The surface that the binder covered on the DUF1330 domain-containing protein from Nocardioides sp. cx-173 lay where a helix met the edge of a beta sheet. It offered a largely nonpolar groove, bordered by charged side chains and exposed backbone. The binder was a helical miniprotein of 73 residues. All structures and outcomes described here were computed, and none was tested in the laboratory.

Target sequence: MARGYVIAHYQAVHDPQGMEQYAKAAMPVLAEHGGRVIVAETAASVVEGDAWTSAQLVVIEFDSVDAARTWYDSPGYQAARAFRQASAECEVMIVSGFEPPQASKVFRSPGRPC

Starting binder: NERIEKFAESFAEVALDIVGDPEYADEIQAFAQSVVAEALEKQGDSDNFIFYLFLAFMRIVQRLLEKKKAEQQ

A model of the two together, with the target as the first chain:
């Protein structure tokens, strides 16, 4: 099963104490849902492109996309999210890890269109 | 600086609450001191370290919860 990833790109943080409140409220909810912070970058090296307005990026890994969505939609996280939204400008997306097709599926039905 | 130390202490309190066992308090405090030292060395701007603190304290929480489970077996 493909893992799920939450990618948060921070354009601006204008209230560091509000971000502390966010992090404190979000830590127990993240632990409860099995979220694993695997990237917390504050000074990313932008090597190409002009669209990156800030070098701050967080990536959180979950066992699946559904687990990530359950976490995001949970009442606990949504309460914590209010602190983040009041304190920072941030874009968030949930993506699936890459799971390539297995070779045996390609050869299953001779003559059938894919 | 004093802001980084105050944030690290605040995160350490939350981490200890999540782990739920006061025997880990000294380990969490020692970890907090090392994270403060790293944050001061890497930058000087307190706004940029919040994500280092978040990541660091989530990893110690995850590690201590696994250690606690292993000790109860």
């Amino acid at each position: 099963m493909a893992r799920g990833y939450v990618i948060a790109h921070y354009q601006a943080v204008h209230d560091p104490q509000g971000m502390e409140q966010y992090a404190k409220a979000a830590m127990p909810v993240l632990a409860e849902h099995g979220g694993r912070v695997i990237v917390a970058e504050t000074a990313a090296s932008v090597v190409e492109g002009d669209a990156w307005t800030s070098a701050q990026l967080v990536v959180i890994e979950f066992d699946s996309v559904d687990a990530a969505r359950t976490w995001y939609d949970s009442p606990g996280y949504q309460a914590a999210r209010a602190f983040r939204q009041a304190s920072a400008e941030c874009e968030v997306m949930i993506v699936s890890g890459f799971e390539p097709p297995q070779a045996s599926k390609v050869f299953r039905s001779p003559g059938r269109p894919c | 600086n004093e802001r980084i130390e105050k944030f690290a202490e605040s995160f350490a309190e939350v981490a200890l609450d999540i782990v739920g066992d006061p025997e880990y308090a000294d380990e969490i405090q020692a970890f907090a001191q090392s994270v403060v030292a790293e944050a001061l060395e890497k930058q000087g701007d307190s706004d940029n370290f919040i994500f280092y603190l978040f990541l660091a304290f989530m990893r110690i929480v995850q590690r201590l919860l696994e250690k606690k489970k292993a000790e109860q077996q």

From the binder's first helix, F7, S10, F11, V14 and I18 lined the target helix between P16 and P28. From its third helix, F51, F54, L55 and M58 lay along the groove, while R59 and Q62 hydrogen-bonded to target backbone. Each candidate was made from the baseline, the best design up to that point. Below, swapped positions belong to the binder and the residues they touched belong to the target.

The first candidate swapped F to Y at position 7 and F to L at position 54. The former ring had rested on P16 and E20, the latter on A23 and M27. Predicted affinity was essentially unchanged, and the baseline stayed. The tyrosine kept E20 and the leucine met Y22 and A23, suggesting some tolerance for conservative replacements.

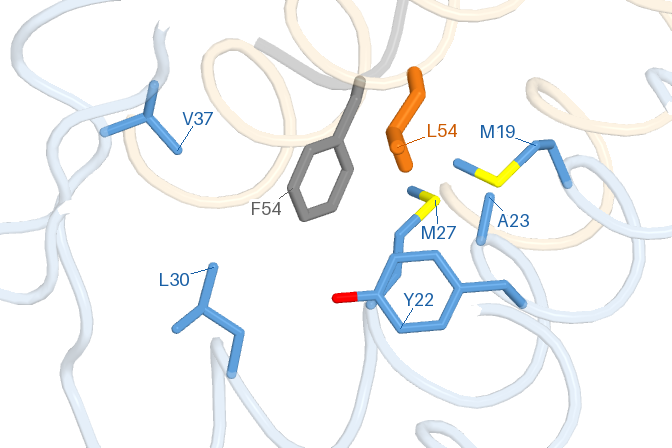
F to L at position 54, with the old side chain in gray, the new one in orange and target residues, including Y22, A23 and M27, in blue. Throughout, dashed lines are the polar contacts of just the one model drawn; a bond that most other predictions lack is treated as absent in the text.

F to L at position 54 was then combined with F to H at position 11 and M to S at position 58. Binder F11 had covered A23 and K24, and M58 had covered M27 and L30. The candidate came out behind in the prediction and could not be placed reliably on the target. Making two nonpolar contacts polar was a plausible cause.

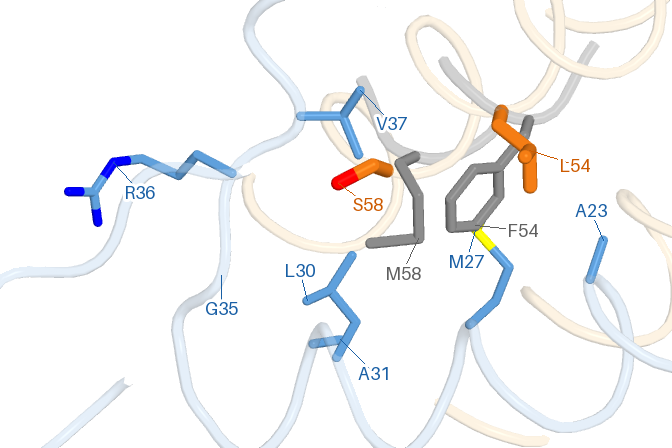
F to L at position 54 and M to S at position 58, near target A23, M27 and L30.

Next came D to E at position 47, L to S at position 55 and E to D at position 66. The aspartate had touched P16 and the leucine A40, while position 66 had no lasting partner. Predicted affinity was higher, and all three swaps entered the baseline. Binder E47 reached V13, S55 only grazed V37 and A40, and D66 stayed free. Binder S10 also settled against K24, and N48 against T42. The helices may have seated better, though no single swap could be credited.

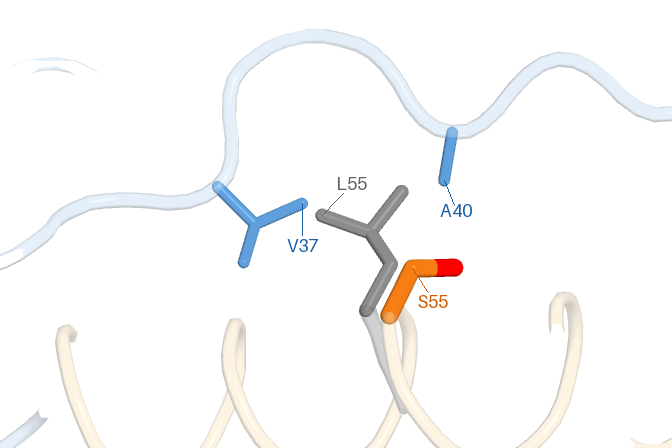
L to S at position 55, beside target V37 and A40.

Another candidate carried R to I at position 3, F to V at position 51 and M to W at position 58. The arginine had brushed P16 and Q17, the phenylalanine had nestled among Y10, V13, M19, T42 and Q56, and the methionine had met M27, L30, A31 and V37. The prediction put it behind. The isoleucine found no steady partner, and the valine kept only T42, probably leaving a pocket underfilled. The tryptophan bonded to the G35 backbone, but binder Q62 lost its own bond there.

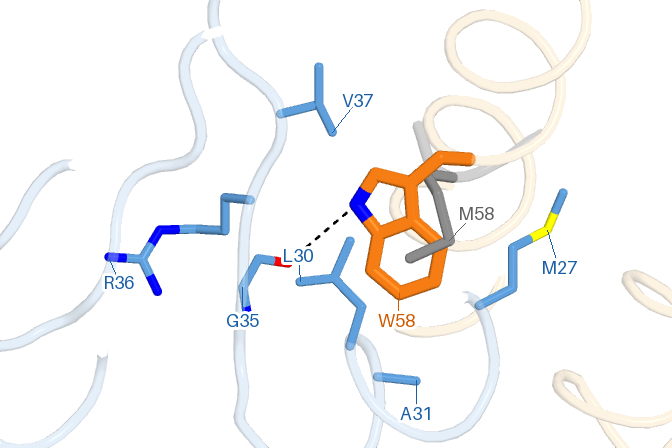
M to W at position 58, among target M27, L30, G35 and V37.

S to T at position 10 was paired with I to M at position 50. The serine had hydrogen-bonded to E20 and K24, and the isoleucine had leaned on M19 and E20. Predicted affinity was lower. The threonine touched K24 but made neither bond, the methionine kept only M19, and binder F11 lost E20 and K24. A looser hold on the charged rim seemed the likely cost.

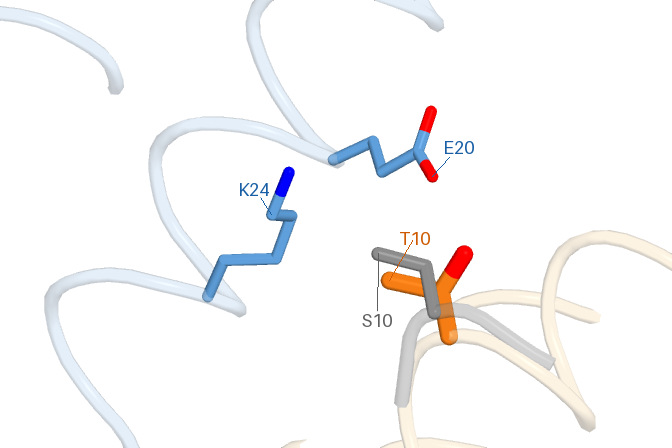
S to T at position 10, facing target E20 and K24.

The following swaps were F to W at position 54, where the ring lay on A23 and M27, and Q to I at position 62, where the glutamine touched R36 and bonded to the G35 backbone. This candidate came out far behind in the prediction. The tryptophan reached further, to V37 and V58, but the isoleucine merely skimmed G35 through V37. Its side chain could not form a hydrogen bond, and the larger ring may also have crowded the groove.

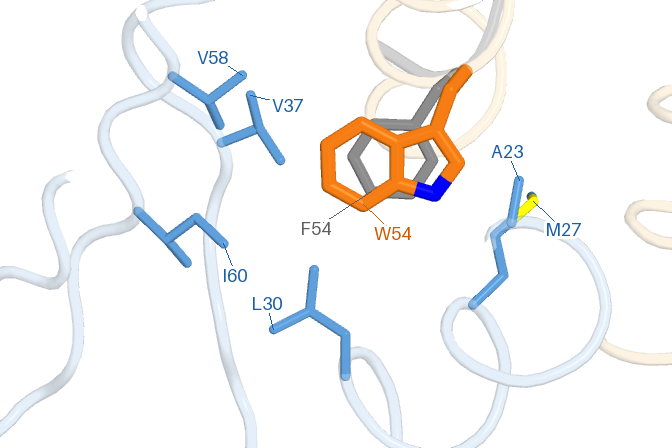
F to W at position 54, with target A23, M27, V37 and V58.

On the first helix, A to S at position 15 accompanied I to F at position 18. The alanine had just reached M27, and the isoleucine had sat on M27 and P28. Predicted affinity was far lower, and no dependable binding arrangement emerged. The ring may have been too bulky for this spot, but there were no contacts to confirm it.

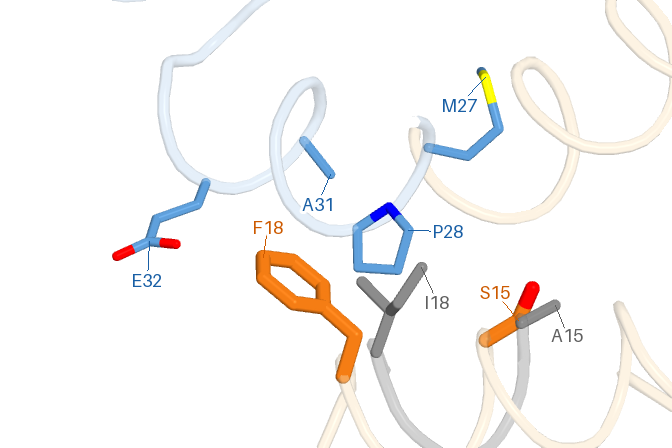
I to F at position 18 and A to S at position 15, near target M27, P28 and A31.

I to F at position 18 also appeared with F to V at position 11, whose ring had spanned E20, A23 and K24. The candidate fell far behind in the prediction, again without a reliable placement. Suspicion fell on the shared phenylalanine swap, although it was never tested alone.

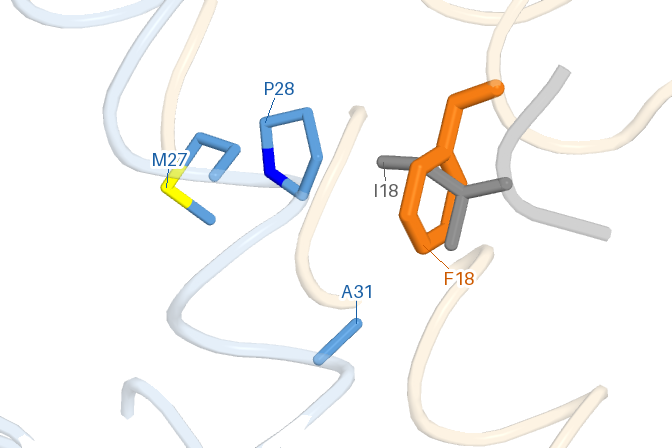
I to F at position 18, beside target M27, P28 and A31.

The next candidate swapped E to K at position 47, I to H at position 50 and Q to H at position 62. The glutamate had touched V13, the isoleucine M19 and E20, and the glutamine G35 and R36. Its predicted affinity was lower. Binder H62 preserved the backbone bond to G35, whereas K47 had no stable contact and H50 kept only M19, so the loss more likely arose at those two positions.

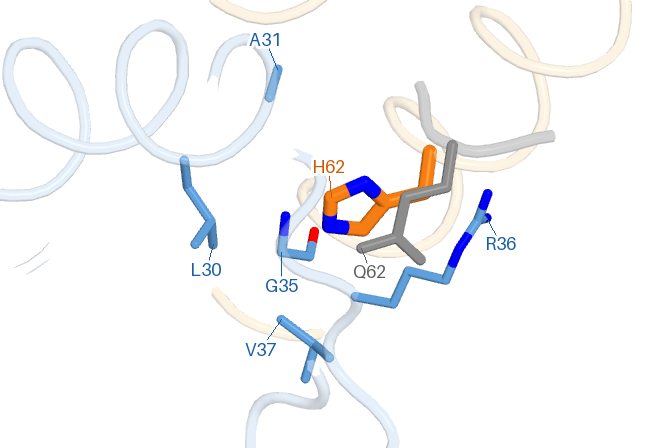
Q to H at position 62, next to target G35, R36 and V37.

F to W at position 11, S to L at position 55 and M to Y at position 58 came together. The phenylalanine had covered E20, A23 and K24, the serine had grazed V37 and A40, and the methionine had lain between the target helix and V37. The combination came out behind in the prediction. The leucine met A40, but the tryptophan made no lasting contact. The tyrosine bonded to the G35 backbone while binder Q62 let go, suggesting that large aromatics at position 58 competed for that site.

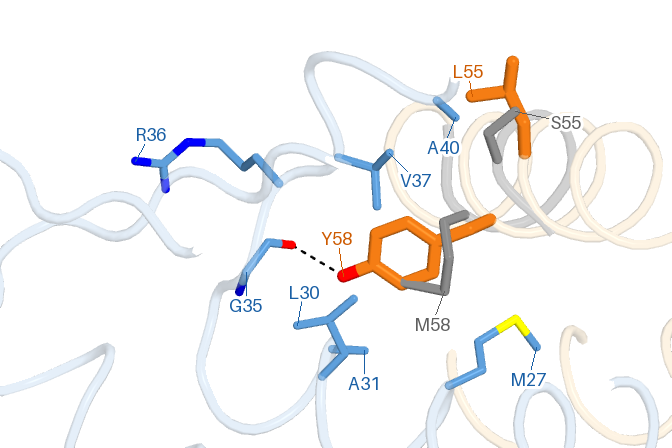
M to Y at position 58 and S to L at position 55, with target M27, G35, V37 and A40.

From the same baseline contacts, a further candidate took F to Y at position 11 and M to L at position 58. It came out ahead in the prediction and became the baseline. The binder shifted on the target, with the tyrosine hydrogen-bonding to the E20 backbone and the leucine reaching M27, A40 and V58. Binder I50 gained V13, H14 and P16, while S10 released K24 and F7 released E20. The pair apparently traded some grip on the rim for a closer fit to the sheet and loop.

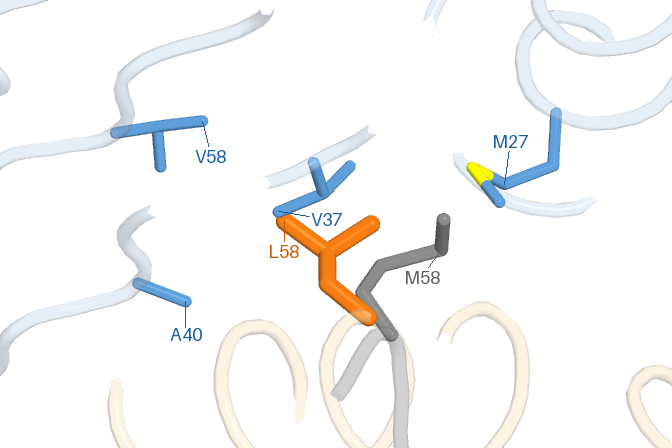
M to L at position 58, with the old binder laid onto the new pose, near target M27, A40 and V58.

Three aromatics were then swapped: F to Y at position 51, Y to I at position 52 and F to W at position 57. The first had sat among Y10, V13, T42, Q56 and V58, the second on T42, and the third on A23 and M27. Predicted affinity was much lower. Binder Y51 bonded to the V13 backbone but lost Y10 and V58, I52 scarcely reached T42, and W57 kept the old partners. The new bond probably did not repay the lost packing.

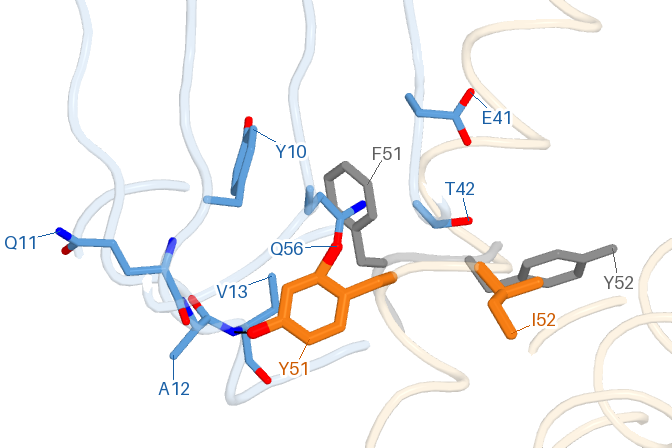
F to Y at position 51 and Y to I at position 52, with target Y10, V13, T42 and Q56.

I to G at position 50 came with S to A at position 55. The isoleucine had covered V13 through P16 as well as M19, and the serine now rested on A40. The prediction placed this pair behind. The alanine retained A40, but the glycine hardly touched V13 and P16. Lost packing on the loop, together with glycine's poor helix propensity, offered a likely explanation.

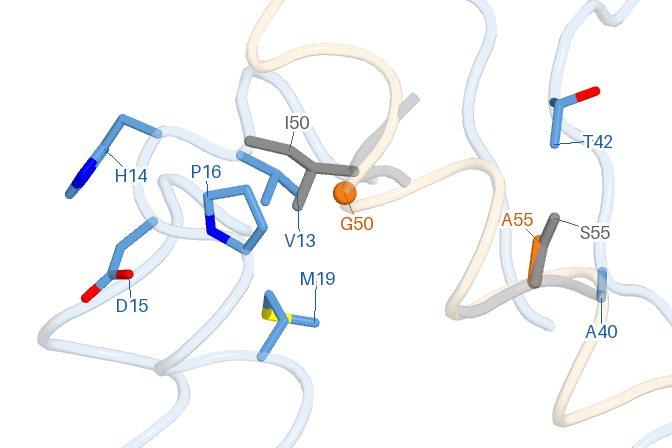
I to G at position 50 and S to A at position 55, near target V13, P16 and A40.

V to I at position 14 and I to V at position 18 altered side chains that had touched K24, and M27 and P28, respectively. Predicted affinity was higher, and both swaps were carried forward. The isoleucine added A23, the valine kept both partners, and binder F7 and S10 closed onto E20, although binder F57 lost A23. Moving a little bulk along the first helix may have let it lie more evenly.

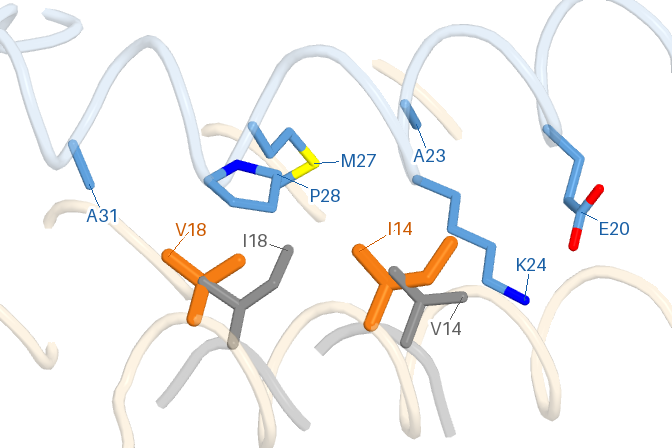
I to V at position 18 and V to I at position 14, along target A23, K24, M27 and P28.

I to L at position 50, which covered V13 through P16 and M19, was joined by L to R at position 65, which lightly touched A31. The candidate ended far behind in the prediction. The arginine bonded to the A31 backbone, but the new leucine held only P16. Binder I14 lost A23, F49 lost P16, and R59 lost a bond to the A40 backbone. Isoleucine's branching may have suited the loop, or the arginine may have tilted the binder.

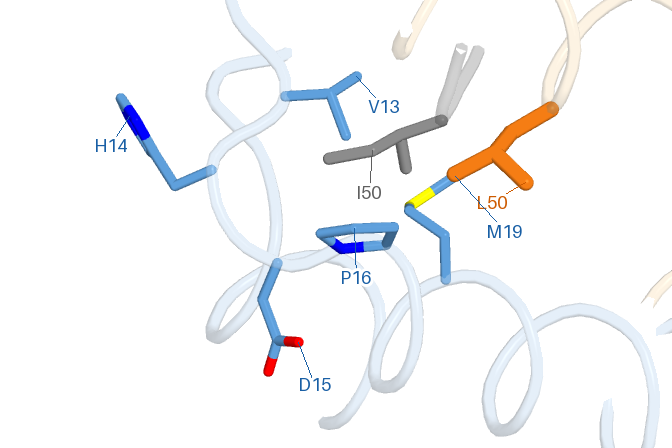
I to L at position 50, against target V13 through P16 and M19.

S to G at position 10 and F to R at position 51 replaced a serine bonded to E20 and the ring in the pocket by Y10 and V58. Lower predicted affinity followed. The glycine only brushed E20. The arginine hydrogen-bonded to target S54 and Q56 but gave up Y10, T42 and V58, and binder F49 and I50 lost contacts nearby. Polar bonds seemed a poor substitute for the ring, though the glycine could have contributed.

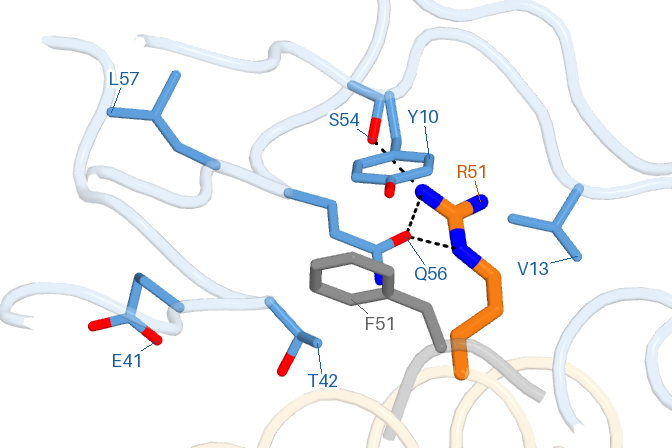
F to R at position 51, with target Y10, V13, S54 and Q56.

Another set swapped Y to F at position 11, F to Q at position 51 and F to Y at position 54. Binder Y11 had touched E20 and A23, F51 had filled its pocket, and F54 had met Y10, M19, Y22 and A23. Predicted affinity was far lower. Positions 11 and 54 kept only A23, the glutamine made glancing contacts, and binder I50 lost V13 through D15. Added polarity in the groove was the probable cause.

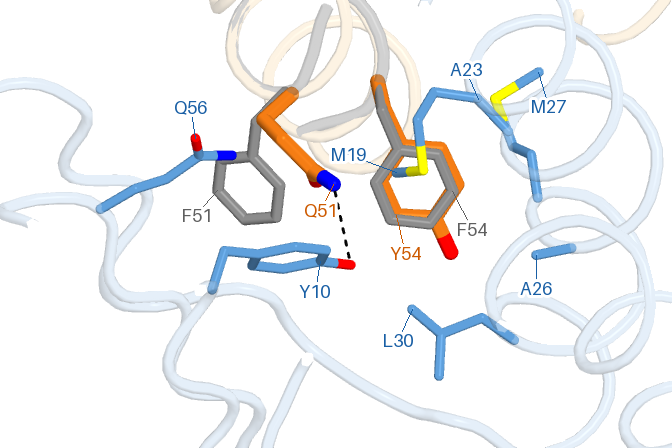
F to Q at position 51 and F to Y at position 54, with the old binder laid onto the new pose, near target Y10, M19, A23 and Q56.

F to R at position 51, in that same pocket, was also paired with F to R at position 7, whose ring had covered P16, Q17 and E20. This candidate came out behind in the prediction. Binder R7 formed a salt bridge with E20, and R51 hydrogen-bonded to S54, Q56 and the backbone of Y10 and Q11. Yet packing on T42 and V58 disappeared, and binder S10, I14 and F49 each lost packing too, which apparently outweighed the polar gains.

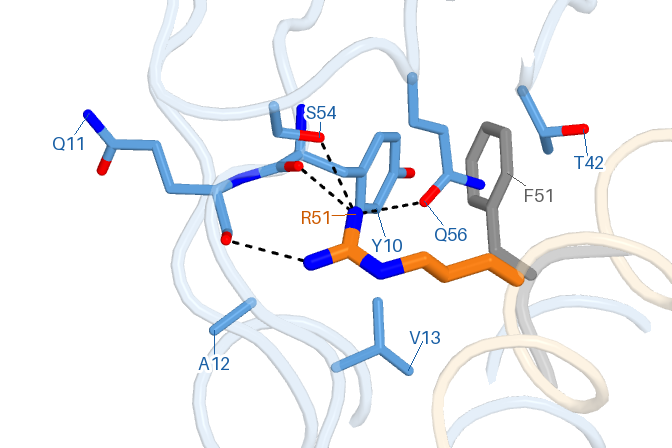
F to R at position 51, among target Y10, Q11, V13, S54 and Q56.

The best design was the baseline carrying Y11, I14, V18, E47, S55, L58 and D66. Its predicted affinity was far higher than that of the starting binder, and its interface was modelled with confidence.

Final binder: NERIEKFAESYAEIALDVVGDPEYADEIQAFAQSVVAEALEKQGDSENFIFYLFSAFLRIVQRLLDKKKAEQQ

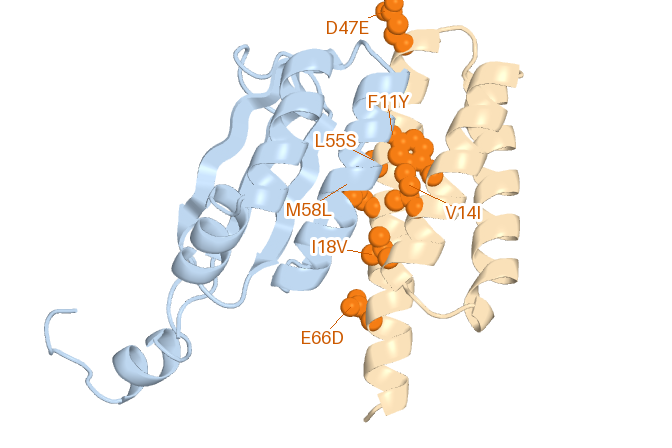
The whole final complex, with the target in pale blue, the binder in pale orange and the side chains that differ from the start as orange spheres.

Because swaps always came in groups, preferences at single positions remained inferences. The predictions favored a nonpolar core on the binder's third helix: isoleucine at position 50 against the target's V13 to P16 stretch, phenylalanine at 51 by target Y10 and V58, phenylalanine at 54 against the target helix, and leucine at 58 between target M27 and the sheet. On the first helix they favored phenylalanine at 7, tyrosine at 11, isoleucine at 14 and a compact valine at 18. Polar side chains fitted best at the edges, with serine at 10 bonding to target E20, and arginine at 59 and glutamine at 62 bonding to the target backbone at A40 and V37. The predictions went against designs with a small or polar residue at 51, any replacement tried at 50, or bulky rings at 18 or 58, and against those that gained hydrogen bonds at the expense of packing in the groove.